# Shaping an antibody against a stress-response A/B barrel protein

The antibody Fv in this study covers a patch of a stress-response A/B barrel domain-containing protein, centred on an exposed helix and the loop that follows it. The patch mixes polar and hydrophobic side chains, with a positively charged arginine toward each end.

Target sequence: MIRHIVMFSCKQEADRDTIYRGLSVLTQIRHAALLEISYNEKIDQIANDIDIIVYGEFATIEDFRAYKADPIYQQSIDLVRHLRDVRVAADYTVSNATRDVVTA

Starting antibody: VH: EVQLLESGGDLIQPGGSLRLSCAASGVTLSVNIMSWVRQAPGKGLEWVSIINILDQTYYADSVKGRFTISRDNSKNTLYLQMHSLRAEDTAVYYCARYTPRRGLDVWGKGTTVTVSS VL: DIVMTQSPSFLSASVGDRVTITCRASQGVSRWLAWYQQKPGKAPKLLIQAASTLASGVPSRFSGSGSGTEFTLTISSLQPEDFATYYCQQYNNYRLTFGQGTKVEIK

Structure prediction before any mutation:
């Protein structure tokens, strides 16, 4: 399982919803086991520069590569790139993570 | 809570026109794929139309050229504009949310269209 | 279009019975098959997504299997609230198509 996290800020606050809609196009791609687009709730006390989060889970690296190769992926980039400011991305394999899992 | 509420069903003569509405709450239509599905009295479900997040539209052959799916994102409302209505268009019309992974996961209660002389 | 054929069209069963409904696609749809339950006067409700995954809140007595062209919905122990009509539906592409339905009635 690969977890894919991408965080975006807006050049202008007024464009936040347009960026959100442009990123939501990614949900039309099936290769992820889970794909979510959300506004940042901005709960953190130190840093709240990020406006929108894309979170994805992929069963395999092949699924992740297929996701990025889908024409819809590029369509989302084209809708967003001129409006977004910061883009940061991180990926990790769940089996490599230190985990404390609470069941129930 | 996600809710879809259809309206605009009526009794209409063959050849007439009608516009159905689907008001959405708890979900933003502009970031969702939406569909119309109909069910004739005593019959099974029939897919009618779909509109994706990019506003690309698809239609069943039985309605292509006569029906138009659209939405007004400012009102969070989906529409089905129907023209040249026929007796075989008589059905309950459902609005539904489509997701590529899950299918039609949220349904409205339906609105009834009756096409009769 | 992809034609979906359900079998049987009609089924009479008792509470506690194991019920099996099959669905055949005219061409391969991978795992992109859903099952819906519909009670009289009500909208359909999603039961099974992606051939085998239970939708949220669906009891574990429901299960789905299959891929490609052949699919099965199973109710392991029929309950009074399960008397309904069941539909399969392919969503391999945007031209969604439904099976004709299977009506499950008491006795």
């Amino acid at each position: 399982m690969i977890r894919h996290i991408v965080m975006f800020s807006c050049k202008q606050e007024a464009d936040r919803d347009t960026i959100y809609r442009g990123l939501s196009v990614l949900t039309q791609i099936r290769h992820a086991a889970l794909l979510e687009i959300s506004y940042n709730e901005k709960i953190d006390q130190i840093a709240n520069d990020i406006d929108i989060i894309v979170y994805g889970e992929f069963a395999t690296i092949e699924d992740f590569r297929a996701y990025k190769a889908d024409p819809i992926y590029q369509q989302s980039i084209d809708l967003v790139r001129h409006l977004r400011d910061v883009r940061v991305a991180a990926d990790y394999t769940v089996s490599n993570a230190t985990r404390d899992v609470v069941t129930a | 809570e996600v809710q879809l509420l259809e309206s605009g069903g009526d009794l209409i003569q063959p050849g007439g026109s009608l516009r159905l509405s689907c008001a959405a709450s708890g979900v933003t239509l502009s970031v969702n794929i939406m569909s119309w599905v109909r069910q004739a009295p005593g019959k099974g479900l029939e897919w009618v139309s779909i509109i994706n997040i990019l506003d690309q539209t698809y239609y069943a052959d039985s309605v292509k050229g006569r029906f138009t799916i659209s939405r007004d994102n400012s009102k969070n409302t989906l529409y089905l504009q129907m023209h040249s209505l026929r007796a075989e268009d008589t059905a309950v019309y459902y609005c539904a949310r489509y997701t590529p992974r899950r299918g039609l996961d949220v349904w409205g209660k339906g609105t009834t269209v009756t096409v009769s002389s | 279009d992809i034609v979906m054929t359900q079998s049987p069209s009609f089924l009479s069963a008792s509470v506690g019975d194991r019920v099996t409904i099959t669905c055949r696609a005219s061409q391969g749809v991978s795992r992109w098959l859903a099952w819906y339950q519909q009670k009289p006067g009500k909208a359909p409700k999603l039961l099974i997504q992606a051939a085998s995954t239970l939708a949220s809140g669906v009891p574990s007595r429901f299960s789905g299997s299959g891929s490609g062209t052949e699919f099965t919905l199973t109710i392991s122990s029929l309950q009074p609230e399960d008397f309904a009509t069941y539909y399969c539906q392919q969503y391999n592409n945007y031209r969604l198509t439904f099976g004709q339905g299977t009506k499950v009635e008491i006795k």

Numbering runs sequentially along each chain and follows no antibody scheme. Antibody residues are marked heavy or light, and all others belong to the target. Every structure and outcome here is computed rather than measured, so real binding may differ.

At the start, CDR-H1 and CDR-H2 lie over the target helix. Heavy S30 and heavy V31 rest against R21, heavy D55 forms a salt bridge with it, and heavy I53 and heavy L54 cover V25. CDR-H3 and the light chain gather around R30 in the loop. Each variant is compared with its parent, the best design up to that point.

## Variant 1

Heavy S30→A + I53→N + R101→N ranks far worse than the starting design, which remains the parent. The variant cannot be placed reliably on the target, so only its old contacts offer clues. Heavy I53 lies against V25 and Q28 in the parent, while heavy R101 hydrogen-bonds to the backbone of I29 and A32. Asparagine may be too polar for the first job and too short for the second.

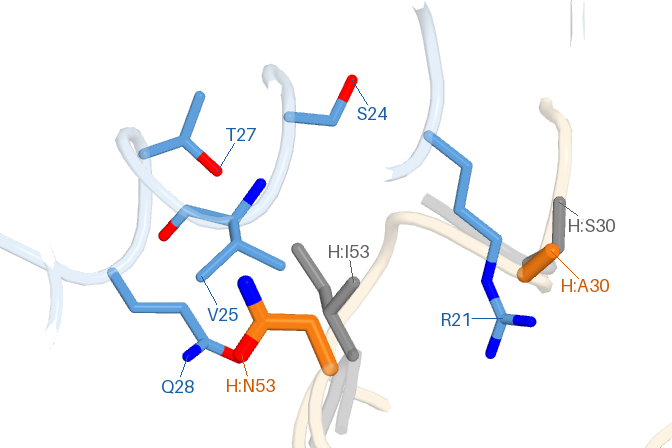
Heavy I53→N + S30→A laid onto the parent's pose near target R21, V25 and Q28, with old side chains gray, new ones orange and target residues blue. Only one of the repeated predictions is pictured each time, with dashes for its possible hydrogen bonds; only those that persist from model to model count as bonds in the text.

## Variant 2

With heavy I53→F + D55→G + R101→K + light Y94→F, the design ranks much worse and is dropped. No dependable binding geometry emerges. Glycine removes the carboxylate that pairs with target R21, and phenylalanine at heavy 53 brings a bulky ring to the contact with V25. Either could be costly, and their effects cannot be separated from those of the milder substitutions.

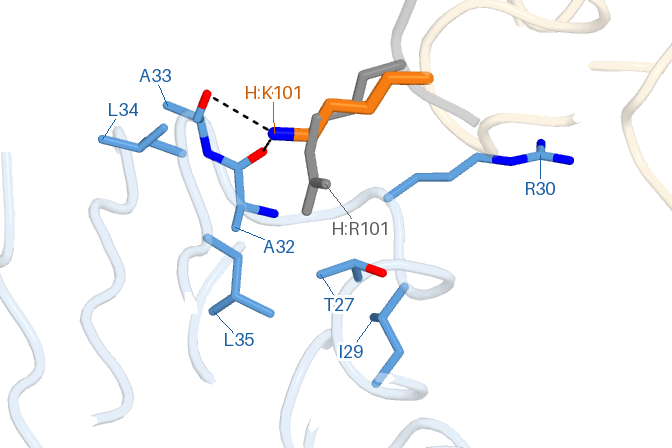
Heavy R101→K beside target T27, I29, R30 and A32.

## Variant 3

Heavy V31→Q + I53→Y + light Y94→D also ranks far worse, leaving the parent in place. Its position on the target is uncertain. In the parent, heavy V31 nestles among Y20, R21 and S24, and light Y94 only grazes Q28. Replacing compact hydrophobic side chains with longer, more polar ones plausibly spoils the heavy chain's fit against the helix.

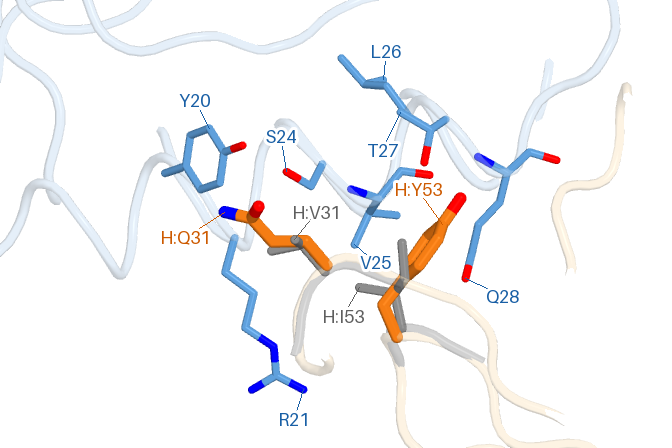
Heavy I53→Y + V31→Q overlaid on the parent's pose, with target Y20, R21, S24, V25 and Q28.

## Variant 4

The combination heavy N52→Y + L54→F + D55→W + light Y94→G ranks far worse and is discarded. The prediction does not settle on a complex. Tryptophan cannot reproduce the salt bridge from heavy D55 to R21, and so many new rings in CDR-H2 may crowd the place where heavy L54 meets V25.

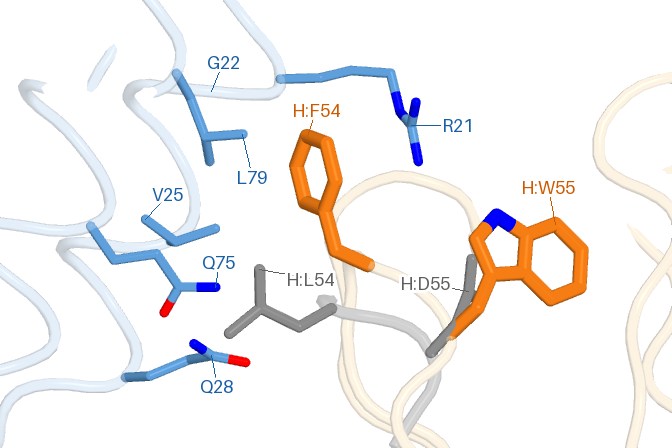
Heavy L54→F + D55→W near target R21, V25, Q75 and L79.

## Variant 5

Heavy I33→V + L54→I + R101→P ranks much worse, so the parent stands. Again, the docking is too uncertain to read. The first two substitutions modestly reshape side chains that touch Q28 and V25. Proline is more drastic: it cannot donate arginine's hydrogen bonds to the target backbone, and it may distort CDR-H3.

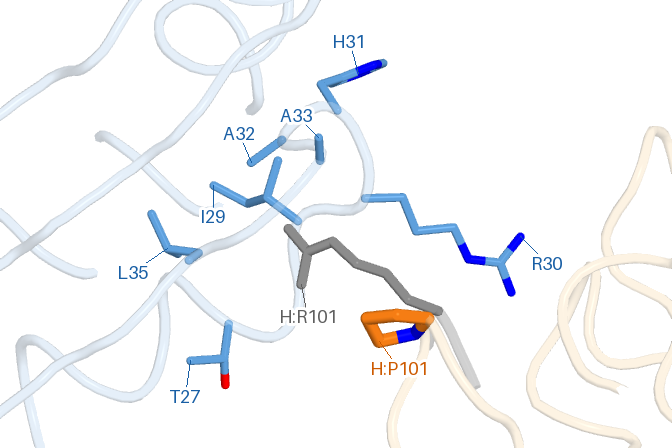
Heavy R101→P placed on the parent's pose beside target I29, R30 and A32.

## Variant 6

Heavy S30→F + P100→A ranks better and becomes the parent. Serine at heavy 30 contacts only R21, whereas phenylalanine gives up a backbone hydrogen bond there and spreads across D17, Y20 and R21. A broad ring can cover both a tyrosine and the hydrocarbon stem of an arginine, which may explain the gain.

Heavy A100 keeps proline's contacts with Q28 and R30, perhaps with more freedom in the loop. Meanwhile, heavy R101 gains a hydrogen bond to the T27 backbone, and heavy I53 leaves Q28 and picks up S24. Neither substitution can be credited alone.

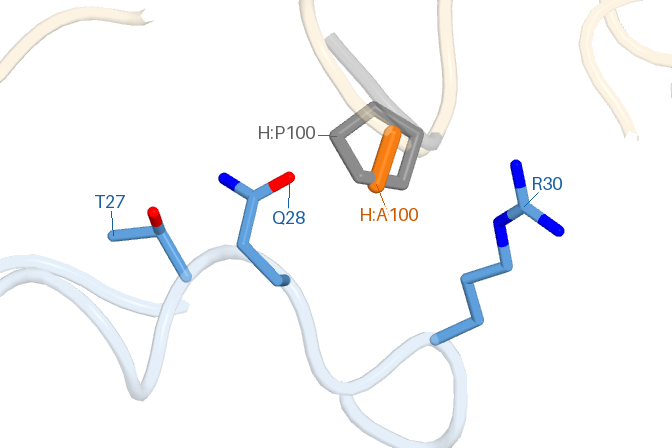
Heavy P100→A with target T27, Q28 and R30.

## Variant 7

Against the new parent, heavy F30→M + V31→F + A100→Y + light Y94→L ranks far worse and is not kept. It yields no trustworthy arrangement of the complex. In the parent, heavy V31 and heavy A100 already sit directly against the target, the latter at Q28 and R30. There may simply be no room for aromatic rings at these positions.

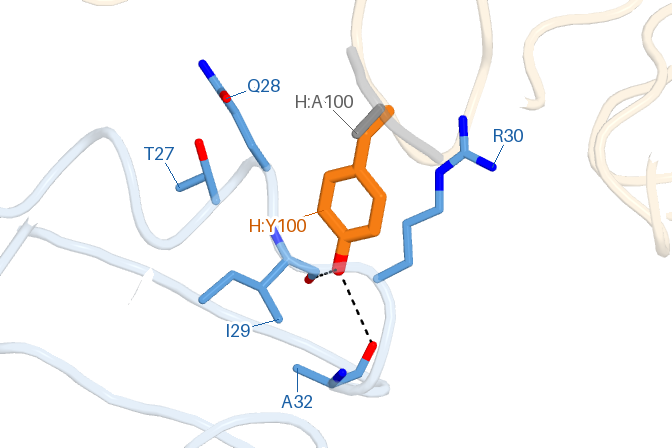
Heavy A100→Y near target T27, Q28, I29 and R30.

## Variant 8

Heavy V31→W + D55→Y + R101→Q ranks much worse, and variant 6 remains the parent. The new contacts cannot be read with confidence. Chemically, this variant puts a very large ring against the helix, removes the acidic partner of R21, and neutralizes the side chain that reaches the backbone of T27, I29 and A32. Any of these could contribute.

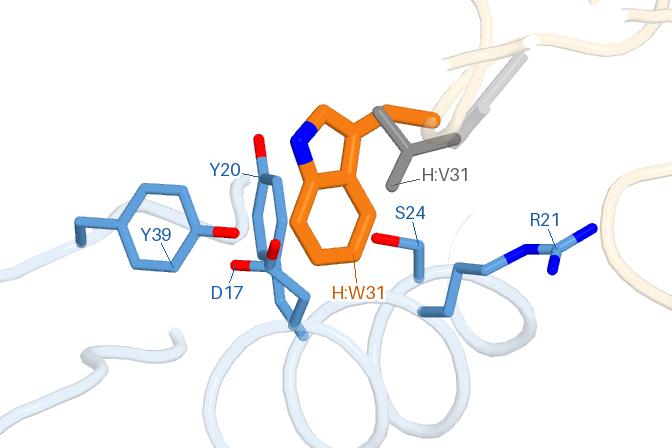
Heavy V31→W superimposed on the parent's pose among target Y20, R21, S24 and Y39.

## Variant 9

Heavy N52→S + R101→K + light N92→Y ranks better, and all three substitutions carry forward. Heavy K101 lies against R30 and hydrogen-bonds to the backbone of A32 and A33, where arginine reached T27, I29 and A32. Its ammonium group suits exposed carbonyl oxygens, which suggests that lysine was not the main trouble in variant 2.

Light 92 goes from brushing R30 to forming a backbone hydrogen bond with it, while heavy 52 has no persistent contact before or after. Heavy A100 gains a backbone hydrogen bond with Q28, although heavy Y98 loses its bond to R30 and heavy V31 its contact with R21. The net benefit may come from a better seating around the target loop.

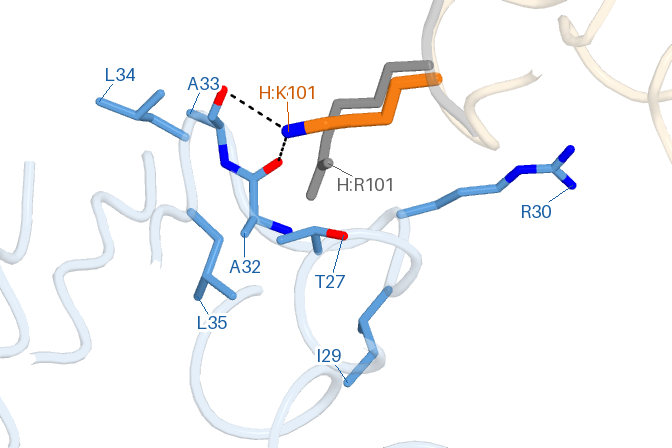
Heavy R101→K alongside target T27, R30, A32 and A33.

## Variant 10

Introducing heavy L54→F + Y98→F + light Y92→D makes the design rank worse, so the parent is unchanged. Heavy F54 retains V25 and L79 but exchanges Q75 for R21. Heavy 98 loses its faint contact with R30, and heavy F30 comes away from D17. Light D92 replaces a backbone hydrogen bond with a salt bridge to R30, yet that attractive charge pair is not enough to carry the combination.

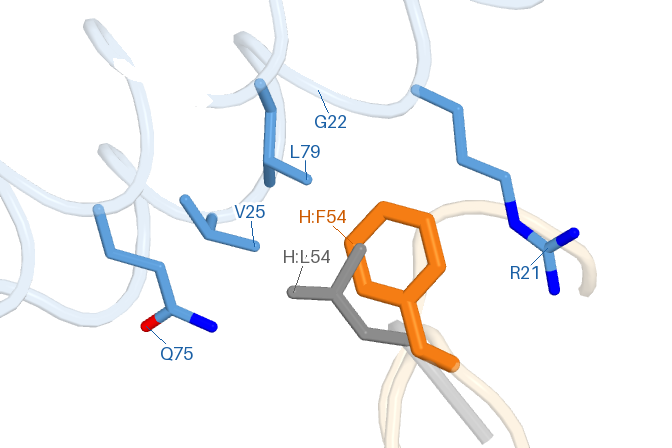
Heavy L54→F among target R21, V25, Q75 and L79.

## Variant 11

Heavy F30→L + N32→Q + I33→V + light S30→D ranks about level with the parent and is not adopted. Leucine at heavy 30 holds R21 but misses D17, and heavy V33 only skims Q28. Neither heavy 32 nor light 30 steadily touches the target. Elsewhere, heavy I53 regains Q28 and heavy Y98 bonds to R30 again, while heavy L54 and heavy A100 lose contacts. The gains and losses may roughly cancel.

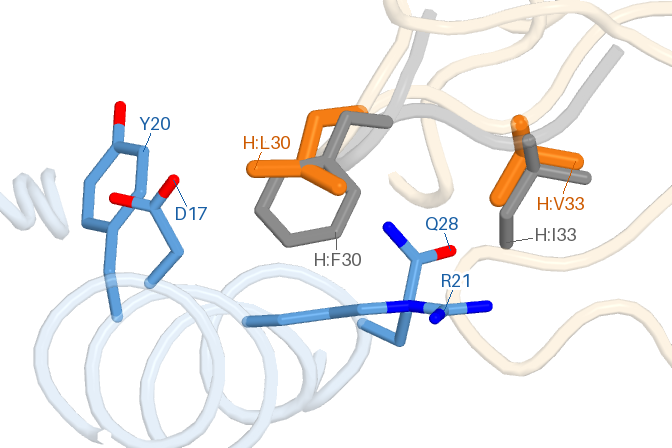
Heavy F30→L + I33→V with target D17, Y20, R21 and Q28.

## Variant 12

Heavy T28→P + I33→V + T99→D + light R31→K ranks better and takes over as parent. Heavy V33 preserves isoleucine's packing against Q28, and heavy D99 lightly touches T27 as well as Q28. Heavy P28 and light K31 make no lasting contact.

These direct contacts do little to explain the result. However, heavy F30 now rests on Y20 and heavy V31 on R21, so one possibility is that proline helps hold CDR-H1 in a shape that fits the helix.

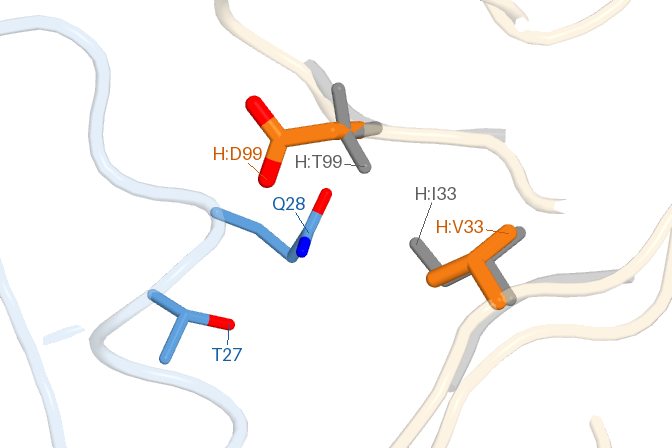
Heavy I33→V + T99→D next to target T27 and Q28.

## Variant 13

Heavy A100→P + light W32→F + light Y92→D ranks worse and is set aside. Restoring proline removes heavy 100's backbone hydrogen bond with Q28 and its packing against R30. Proline has no backbone NH to donate, which could account for the lost bond. Light F32 still meets R30, though with a smaller ring, and the salt bridge from light D92 to R30 again comes without an overall gain.

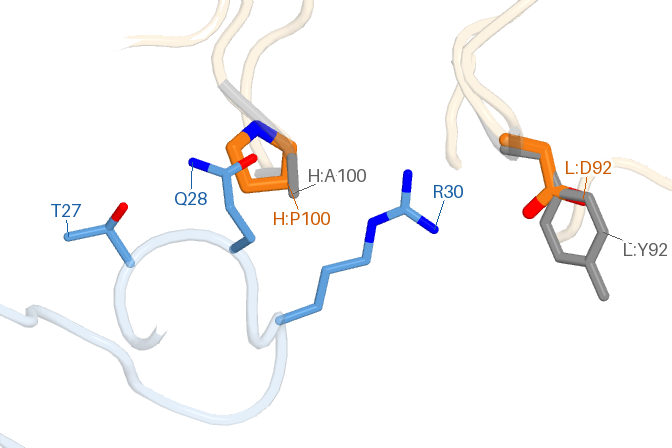
Heavy A100→P + light Y92→D around target T27, Q28 and R30.

## Variant 14

With heavy P28→S + L29→I + K101→R + light S30→N, the ranking is worse and the parent stays. Of the substituted positions, only heavy 101 consistently touches the target. Arginine keeps the packing against R30 but bonds to the backbone of A32, whereas lysine in this parent bonds to that of T27. Heavy F30 also loses Y20, so a change in CDR-H1 shape is as plausible a cause as the arginine.

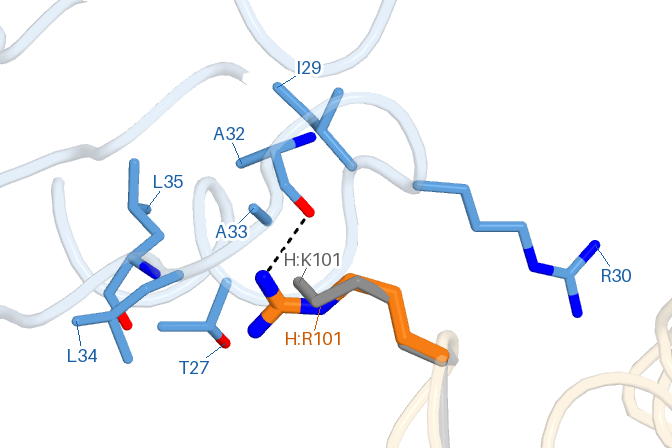
Heavy K101→R near target T27, R30 and A32.

## Variant 15

Heavy I53→L + D99→S + light W32→F + light Y92→N ranks far worse and is rejected. Heavy L53 reproduces isoleucine's contacts, and light F32 stays against R30. Light N92 loses the backbone hydrogen bond with R30, heavy S99 no longer reaches the target, and heavy A100 loses its bond with Q28. A looser hold on this region is plausible, but the contacts do not fully explain so large a drop.

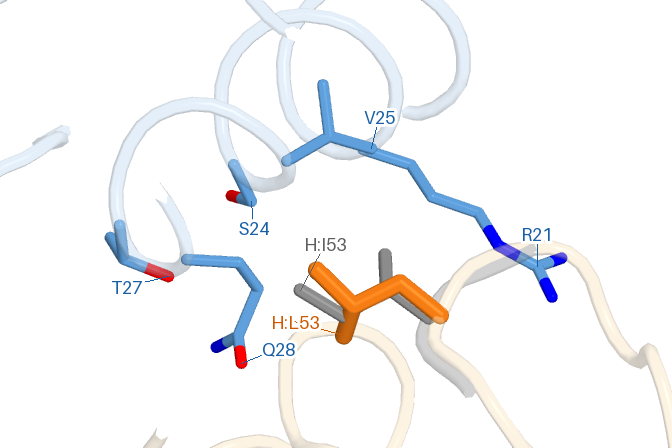
Heavy I53→L beside target R21, S24 and V25.

## The final design

Variant 12 is the best overall. It ranks far better than the start, and its interface is predicted with moderate confidence. It carries heavy T28→P + S30→F + I33→V + N52→S + T99→D + P100→A + R101→K, together with light R31→K + N92→Y.

Final antibody: VH: EVQLLESGGDLIQPGGSLRLSCAASGVPLFVNVMSWVRQAPGKGLEWVSIISILDQTYYADSVKGRFTISRDNSKNTLYLQMHSLRAEDTAVYYCARYDAKRGLDVWGKGTTVTVSS VL: DIVMTQSPSFLSASVGDRVTITCRASQGVSKWLAWYQQKPGKAPKLLIQAASTLASGVPSRFSGSGSGTEFTLTISSLQPEDFATYYCQQYYNYRLTFGQGTKVEIK

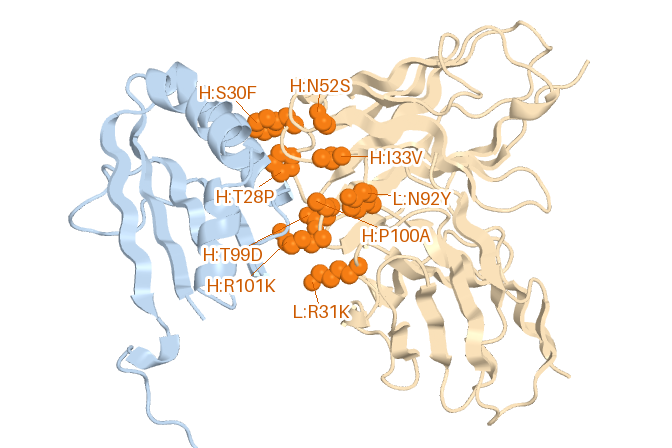
The whole final complex, with the target pale blue, the antibody pale orange and side chains that differ from the start shown as orange spheres.

## What this target wants from a binder

Because substitutions always come in groups here, the preferences at single positions are inferences. Along the helix, the predictions favor a sizeable hydrophobic residue at heavy 30, with phenylalanine covering D17, Y20 and R21. They favor aliphatic side chains around it: valine at heavy 31, valine or isoleucine at heavy 33, and heavy I53 and heavy L54 over V25. Heavy D55 supplies the countercharge to R21.

Around the loop, they favor backbone hydrogen bonds and close packing against R30. Small heavy A100 and positively charged heavy K101 serve this role, while heavy Y98, light W32, light Y91 and light Y92 complete the setting for that arginine.

The same predictions argue against bulky rings at heavy 31, 53, 54 and 100, loss of the acid at heavy 55, and neutral residues at heavy 101. Shrinking light W32, placing aspartate at light 92 and replacing light Y94 also appear only in variants that rank worse. Overall, the predictions favor a snug hydrophobic fit along the helix and well-placed backbone bonds at the loop over an added salt bridge to R30.